# Minibinder design review: Kribbella sigma-24

The target is RNA polymerase subunit sigma-24 from Kribbella.

Target sequence: MASWTEPAEQARTASDADFAGFVAARHRSLIQMAYLLTQDRHHAEDLVQIALVKSWESWHRIHGDDPAPYVRRVLLNTYFAWWRRRRSRPEQVVDELFETAGTPYQQVTENTDLFAALRRLPKRMRAIVVLRYFEDLTEIETAAALGCSVGTVKSQSHRALAKLRVDPALVVTEEE

Starting minibinder: PGLGEPLMPLLGIPDDPPPALREAAREALEIMGAESEEEMEERARRIKEKWRERLSPEEYRILRRAIRFVRDFWRINMAQ

Here is the predicted structure of the unmutated complex.
């Protein structure tokens, strides 16, 4: 009787272990990135879950040593699609609530001066700040993740830093 | 130890800062390594006391802003 196993079955089992290992290693950082973007713990968890499911569906097609750039791009595309879908519907009140609210109790415990300042940034500018400075991506990597030019990343990050520098939630007086 | 050097541009530190302000800002980033709110607050207090008279009034105001930023980010991380 043949003493070997099918190569395809062995490759699928190894691929499943690779994905599980990636999730175990990167889940916390993905949640942090999503939390900074959405500023709502539940939305951040949903966003990461959706991105991981989509990445799993394409996992066997991801080439290269590090799947993180691909997964990050899926997460960001999903995030911006959420906002595009909401804007294309007649639900203007929902957009305002999504950007500024969680549950009243949860909002108080999660609403920091930093979040208030980030919330005042336009969504793409906020994403650039998150990727460049919280995720430590280069300008080139950030441009690739967002599908825009490096020049856009440079100009938008400069404007974002200027806005944050003078944001009223972050200003400290001498009495403090 | 939880250093957040990529955060430096967000702290409001001017380009090519004087060495004292750069060092103070680096110390502020070490607050990220705190394992409790009590430790975080103690690190923040110690840094403010250390630098109060070693920086100009404007530089000290920048440091206070940087510390507030890092404290908020620490709380965001711990809320995860």
């Amino acid at each position: 009787m043949a003493s070997w196993t099918e190569p395809a079955e062995q490759a699928r089992t190894a691929s499943d272990a690779d994905f599980a290992g990636f999730v175990a290693a990167r889940h916390r950082s993905l949640i942090q990135m999503a939390y900074l973007l959405t500023q709502d713990r539940h939305h951040a968890e949903d966003l990461v879950q959706i991105a991981l499911v989509k990445s799993w569906e394409s996992w066997h097609r991801i080439h290269g040593d590090d799947p993180a750039p691909y997964v990050r791009r899926v997460l960001l595309n999903t995030y911006f699609a959420w906002w595009r879908r909401r804007r294309s519907r007649p639900e203007q009140v929902v957009d305002e609530l999504f950007e500024t609210a969680g549950t009243p109790y949860q909002q108080v415990t999660e609403n920091t001066d930093l979040f208030a300042a980030l919330r005042r940034l336009p969504k793409r500018m906020r994403a650039i700040v998150v990727l460049r400075y919280f995720e430590d991506l280069t300008e080139i990597e950030t441009a690739a993740a967002l599908g825009c030019s490096v020049g856009t990343v440079k100009s938008q990050s400069h404007r974002a830093l200027a806005k944050l520098r003078v944001d009223p939630a972050l200003v400290v007086t001498e009495e403090e | 130890p939880g250093l957040g050097e990529p955060l430096m541009p967000l702290l409001g530190i001017p380009d090519d800062p004087p060495p004292a302000l750069r060092e103070a800002a680096r110390e502020a980033l070490e607050i990220m390594g705190a394992e409790s709110e009590e430790e975080m607050e103690e690190r923040a207090r110690r840094i403010k006391e250390k630098w109060r008279e070693r920086l100009s009034p404007e530089e000290y105001r920048i440091l206070r802003r940087a510390i507030r930023f890092v404290r908020d980010f620490w709380r965001i991380n711990m809320a995860q």

Nothing here was measured experimentally: all structures and binding effects are computational predictions.

## Along helix 4

The first mutant combines R64G, I76W and N77T on the binder's helix 4, and predicted binding goes down against the starting design, which remains the parent. In the parent, R64 rests against the target's V172 and E176 and hydrogen-bonds to the E176 backbone. I76 sits among target residues Y35, L114 and F115, while N77 grazes the target's R28 and Q32. The mutant cannot be placed reliably, so the lost arginine and crowding by tryptophan are only possible causes.

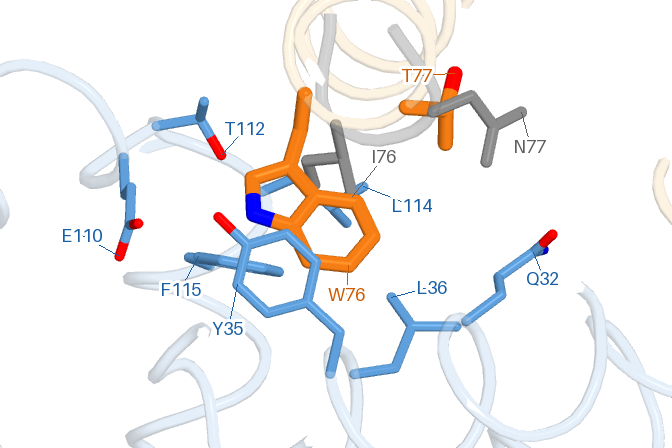
I76W and N77T overlaid on the parent's pose near target Q32, Y35, L114 and F115, with old side chains gray, new ones orange and target residues blue. The close-ups each come from a single predicted structure, whose polar contacts are dashed; the description keeps to bonds found in a majority of the models.

On this prediction, I76V alone would make binding weaker. Valine is just one carbon shorter than isoleucine, yet the mutant has no dependable docking position. The hydrophobic patch formed by the target's Y35, L114 and F115 may need isoleucine's reach, and I76 stays.

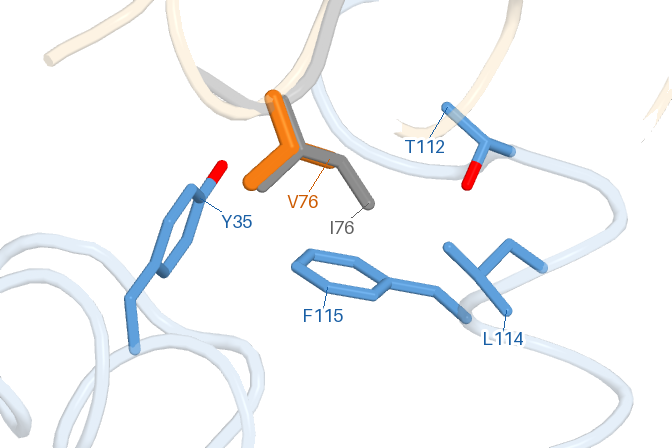
I76V overlaid on the parent's pose beside target Y35, T112, L114 and F115.

## Around the target's Y133 and F134

For L10V, in helix 1, the computed call is much better. Leucine contacts the target's V129, Y133, F134 and L161, whereas valine touches only Y133. The contacts do not explain the gain, although a smaller side chain might let the helix settle more comfortably. This mutant becomes the parent.

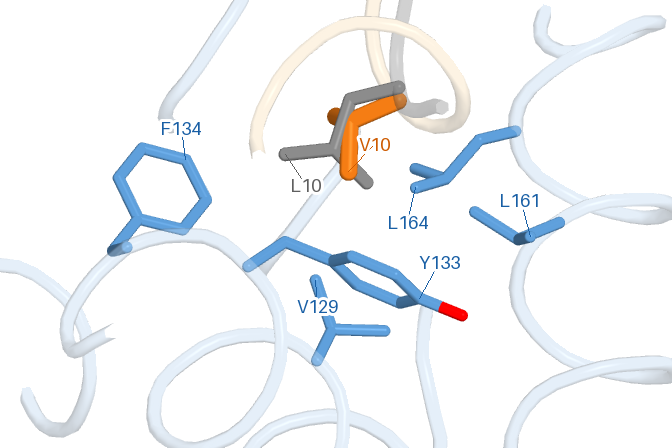
L10V with target V129, Y133, F134 and L161.

F69W, in helix 4, comes out as a predicted loss. Phenylalanine lies against the target's L114 and F134. Tryptophan keeps L114 but trades F134 for L164 and L170, and the binder's Q80 picks up target I31. The larger ring may fit this hydrophobic space poorly despite its new neighbours, and it is not kept.

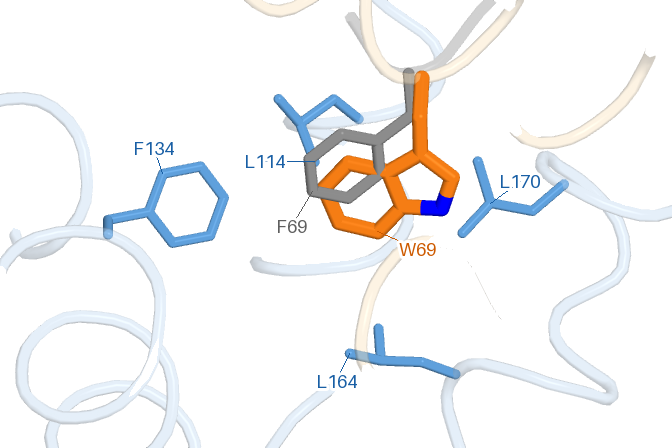
F69W among target L114, F134, L164 and L170.

## Helix 4 from the target's tail to L114

With R68G on the binder, modelled binding falls below the parent's. Arginine forms salt bridges with the target's D113 and E176 and a hydrogen bond to its V171 backbone. Glycine holds no lasting contact, and its flexibility may also loosen the helix. New contacts from binder N77 to target Q32 and from binder Q80 to target I31 do not make up the difference.

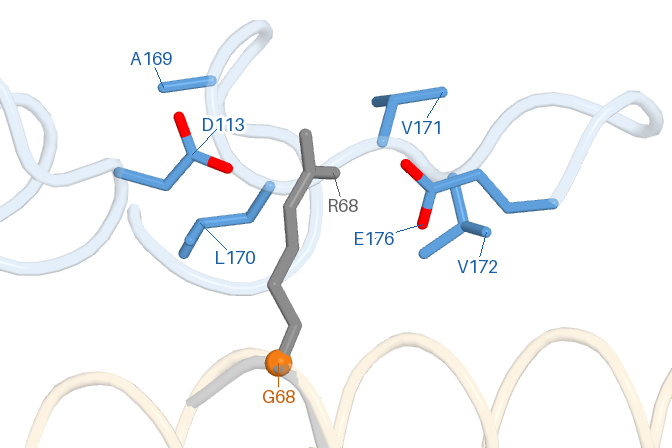
R68G near target D113, V171 and E176.

Together, P9I, F73M and I76V are expected to make binding much weaker. In the parent, P9 of helix 1 meets the target's Y133 and L161, F73 meets its Q32 and F134, and I76 occupies the patch by its Y35. The mutant's placement is too uncertain to assign contacts. I76V was unfavorable alone on the earlier parent and may contribute, but the three effects cannot be separated.

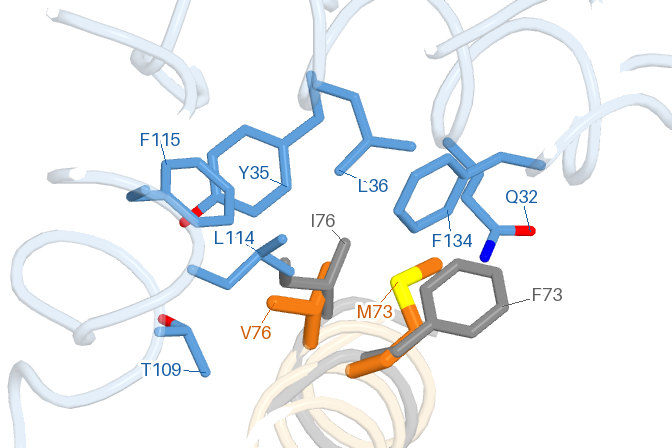
I76V and F73M with target Q32, Y35, L114, F115 and F134.

The prediction for R68F, D72V and F73D is much worse. The parent's D72 lies against target T112 and L114 and hydrogen-bonds to the backbone of D113 and L114, despite D113's like charge. A valine side chain cannot make those bonds, phenylalanine cannot replace R68's salt bridges, and aspartate at 73 would bring charge beside target F134. Any of these could matter, as no trustworthy complex emerges.

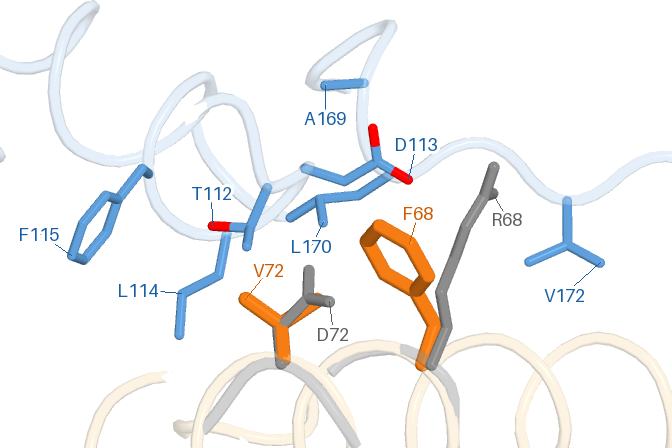
R68F and D72V overlaid on the parent's pose near target T112, D113, L114 and L170.

R64N, R65V and D72Y yield a large computed loss. Both parent arginines reach toward the target's C-terminal end: R64 bonds to the backbone of its T173 and E176, while R65 bonds to its L164 backbone and lies along L170 and V172. Shorter side chains probably fall short of these partners, and tyrosine may be too bulky for the site of D72. With the mutant's position unresolved, both ideas remain inferences.

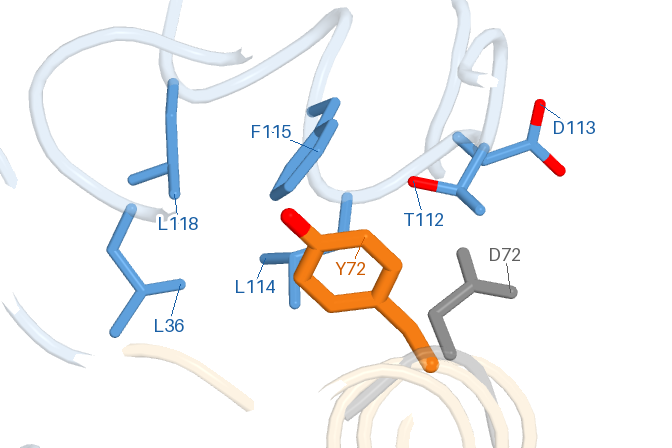
D72Y overlaid on the parent's pose beside target T112, D113, L114 and F115.

R65Y, D72L and Q80W send predicted binding sharply down. The side chains at 65 and 72 that bond to the target's backbone are again replaced, along with the terminal Q80, which only skims the target's R28, I31 and R41. No convincing bound arrangement is found. The result fits a role for those hydrogen bonds without isolating it, and the L10V design remains the parent.

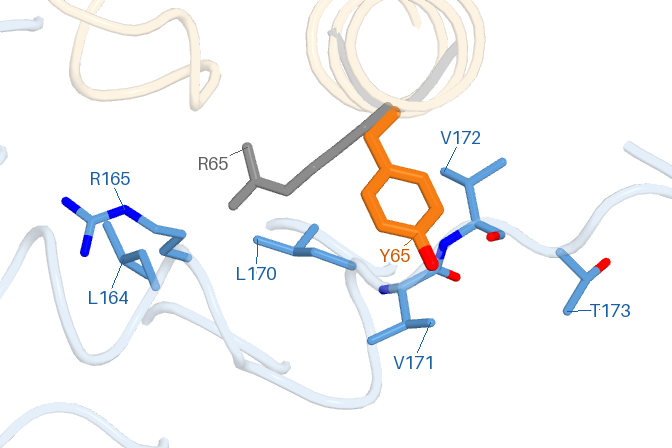
R65Y overlaid on the parent's pose near target L164, R165, L170 and V172.

## The binder's C-terminus

As modelled, R68V, A79L and Q80L would leave binding about the same. V68 still touches the target's D113 but gives up arginine's salt bridges and backbone bond. L79 keeps alanine's main-chain hydrogen bond to target R41. L80 now rests on the target's I31 and Q32, and binder N77 gains a hydrogen bond to that same Q32. Gains and losses may cancel, and the parent is unchanged.

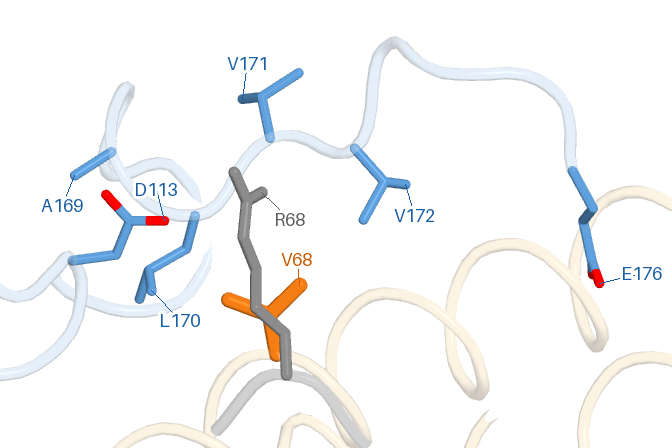
R68V with target D113, V171 and E176.

For Q80L alone, the computed call is much better. Where glutamine scarcely reaches the surface, leucine nestles against the target's R28, I31, Q32 and Y35, probably burying nonpolar surface. The binder's I76 and A79 also gain contact with target T109. This mutant becomes the parent, and the comparison implies that R68V, A79L or both offset its benefit in the preceding one.

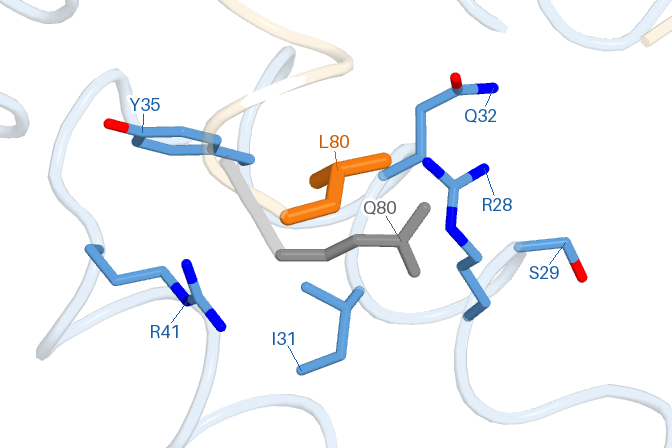
Q80L among target R28, I31, Q32 and Y35.

## Near the target's D136 and D113

P6A, in helix 1, registers a large predicted loss. Alanine touches the target's D136 just as proline does, so the local contacts offer no explanation. Elsewhere, binder F73 loses its contact with target L36, which may reflect a shift in how the binder sits. The substitution is dropped.

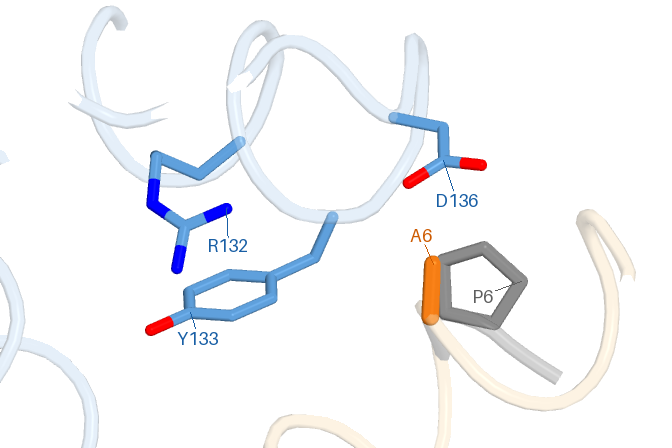
P6A beside target R132, Y133 and D136.

With P6K, R68K and F69I, modelled binding rises above the parent's. K6 keeps proline's contact with target D136 and adds a salt bridge to it, although the target's positive R132 is close. K68 retains the salt bridge to target D113 and exchanges the V171 backbone bond for contact with L170. I69 keeps target L114 and moves from F134 to L170, while binder V10 picks up F134. The new charge pair and the repacking are both plausible contributors, but neither is tested alone. All three substitutions pass into the new parent.

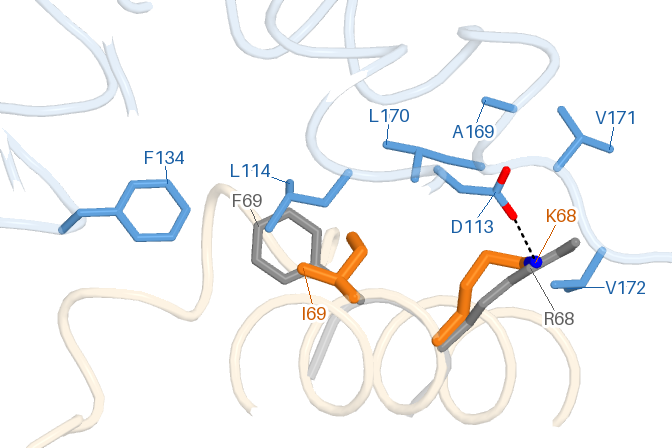
R68K and F69I with target D113, L114, F134 and L170.

## The ends and middle of helix 4

R65K, A79S and L80K would, by prediction, make binding much weaker. K65 bonds to the backbone of target R165 instead of L164 and loses arginine's contacts with L170 and V172. S79 preserves the main-chain bond to target R41. K80 leaves the patch around the target's I31 and Y35 and merely brushes R41, and binder F73 loses target L36. Poorer packing at both ends of the helix is a likely cause.

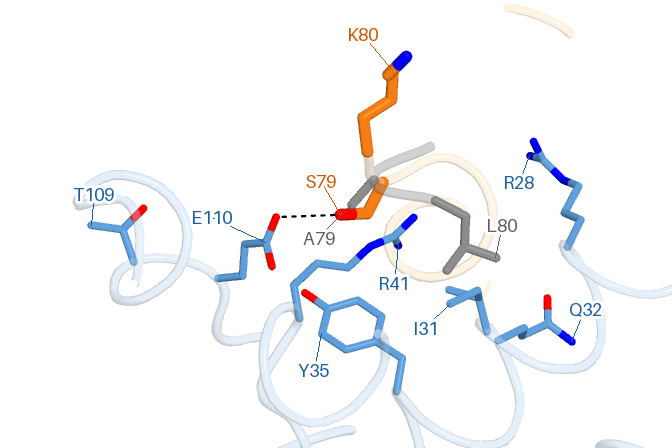
L80K and A79S near target I31, Q32, Y35, R41 and T109.

For F73V, the prediction shows little difference. Phenylalanine spans the target's Q32, L36 and F134, whereas valine makes only glancing contact with its L114 and F134. Binder I76 loses target L114, and binder N77 gains a hydrogen bond to target Q32, which may compensate. The ring appears dispensable in this setting, though the parent keeps it.

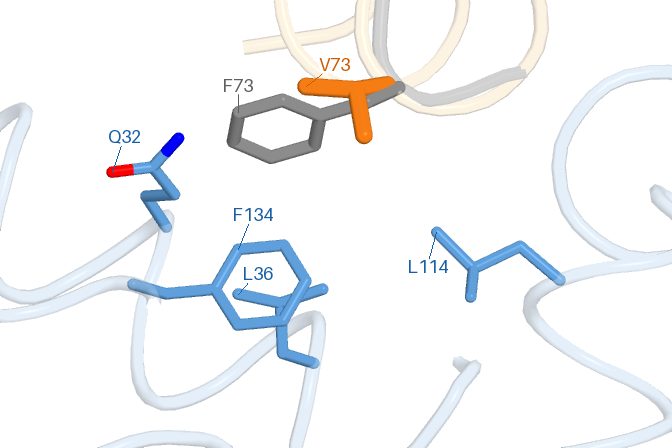
F73V with target Q32, L36, L114 and F134.

R64F, R65L and L80Q produce a large computed loss. In the parent, R64 lies along the target's V172 and E174, R65 bonds to its L164 backbone, and L80 covers the patch around its I31. The mutant removes two positive charges near an acidic tail and returns a polar residue to position 80. Its binding geometry is uncertain, but undoing the favorable Q80L probably accounts for part of the loss.

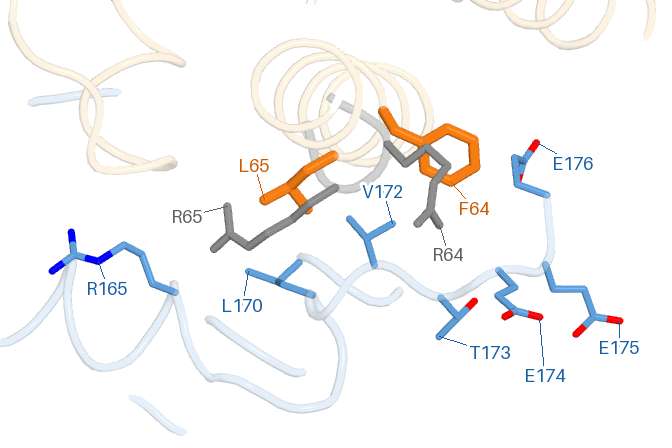
R64F and R65L near target L170, V172, E174 and E176.

## What the target wants from a binder

The best design carries P6K, L10V, R68K, F69I and Q80L. It is predicted to bind far better than the start, with a confidently modelled interface.

Final sequence: PGLGEKLMPVLGIPDDPPPALREAAREALEIMGAESEEEMEERARRIKEKWRERLSPEEYRILRRAIKIVRDFWRINMAL

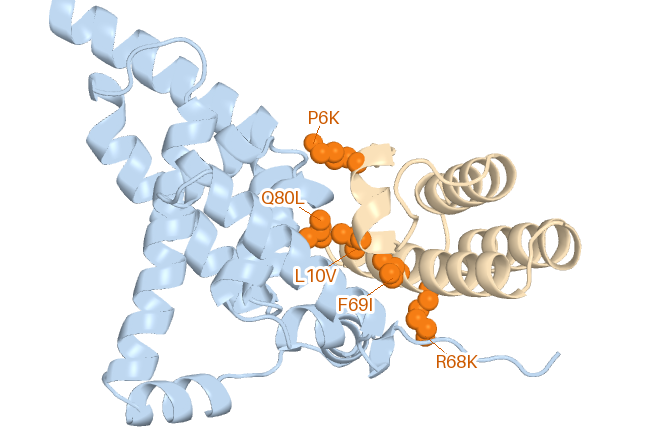
The whole final complex, with the target pale blue, the binder pale orange and side chains that differ from the start as orange spheres.

The predictions favor hydrophobic side chains of carefully matched size. The clearest cases are leucine at binder position 80, against the target's I31 and Y35, and valine rather than leucine at 10, against its Y133. Isoleucine is preferred to valine at 76, facing target Y35, L114 and F115. Position 69 accommodates phenylalanine or, alongside other changes, isoleucine, while 73 tolerates phenylalanine or valine.

Around these, the favored designs keep polar contacts: a positive residue at 68 for target D113, aspartate at 72 for the target's D113 and L114 backbone, and arginines at 64 and 65 along its C-terminal end. The best also pairs lysine at 6 with target D136. Support for K6, R64, R65 and D72 comes only from combined substitutions and is less certain.

The predictions argue against alanine at 6, glycine at 68, tryptophan at 69, a polar residue at 80, and replacing several of helix 4's polar contacts at once. More contacts are no guarantee of better predicted binding, so each side chain is best judged by how its size and chemistry suit its site.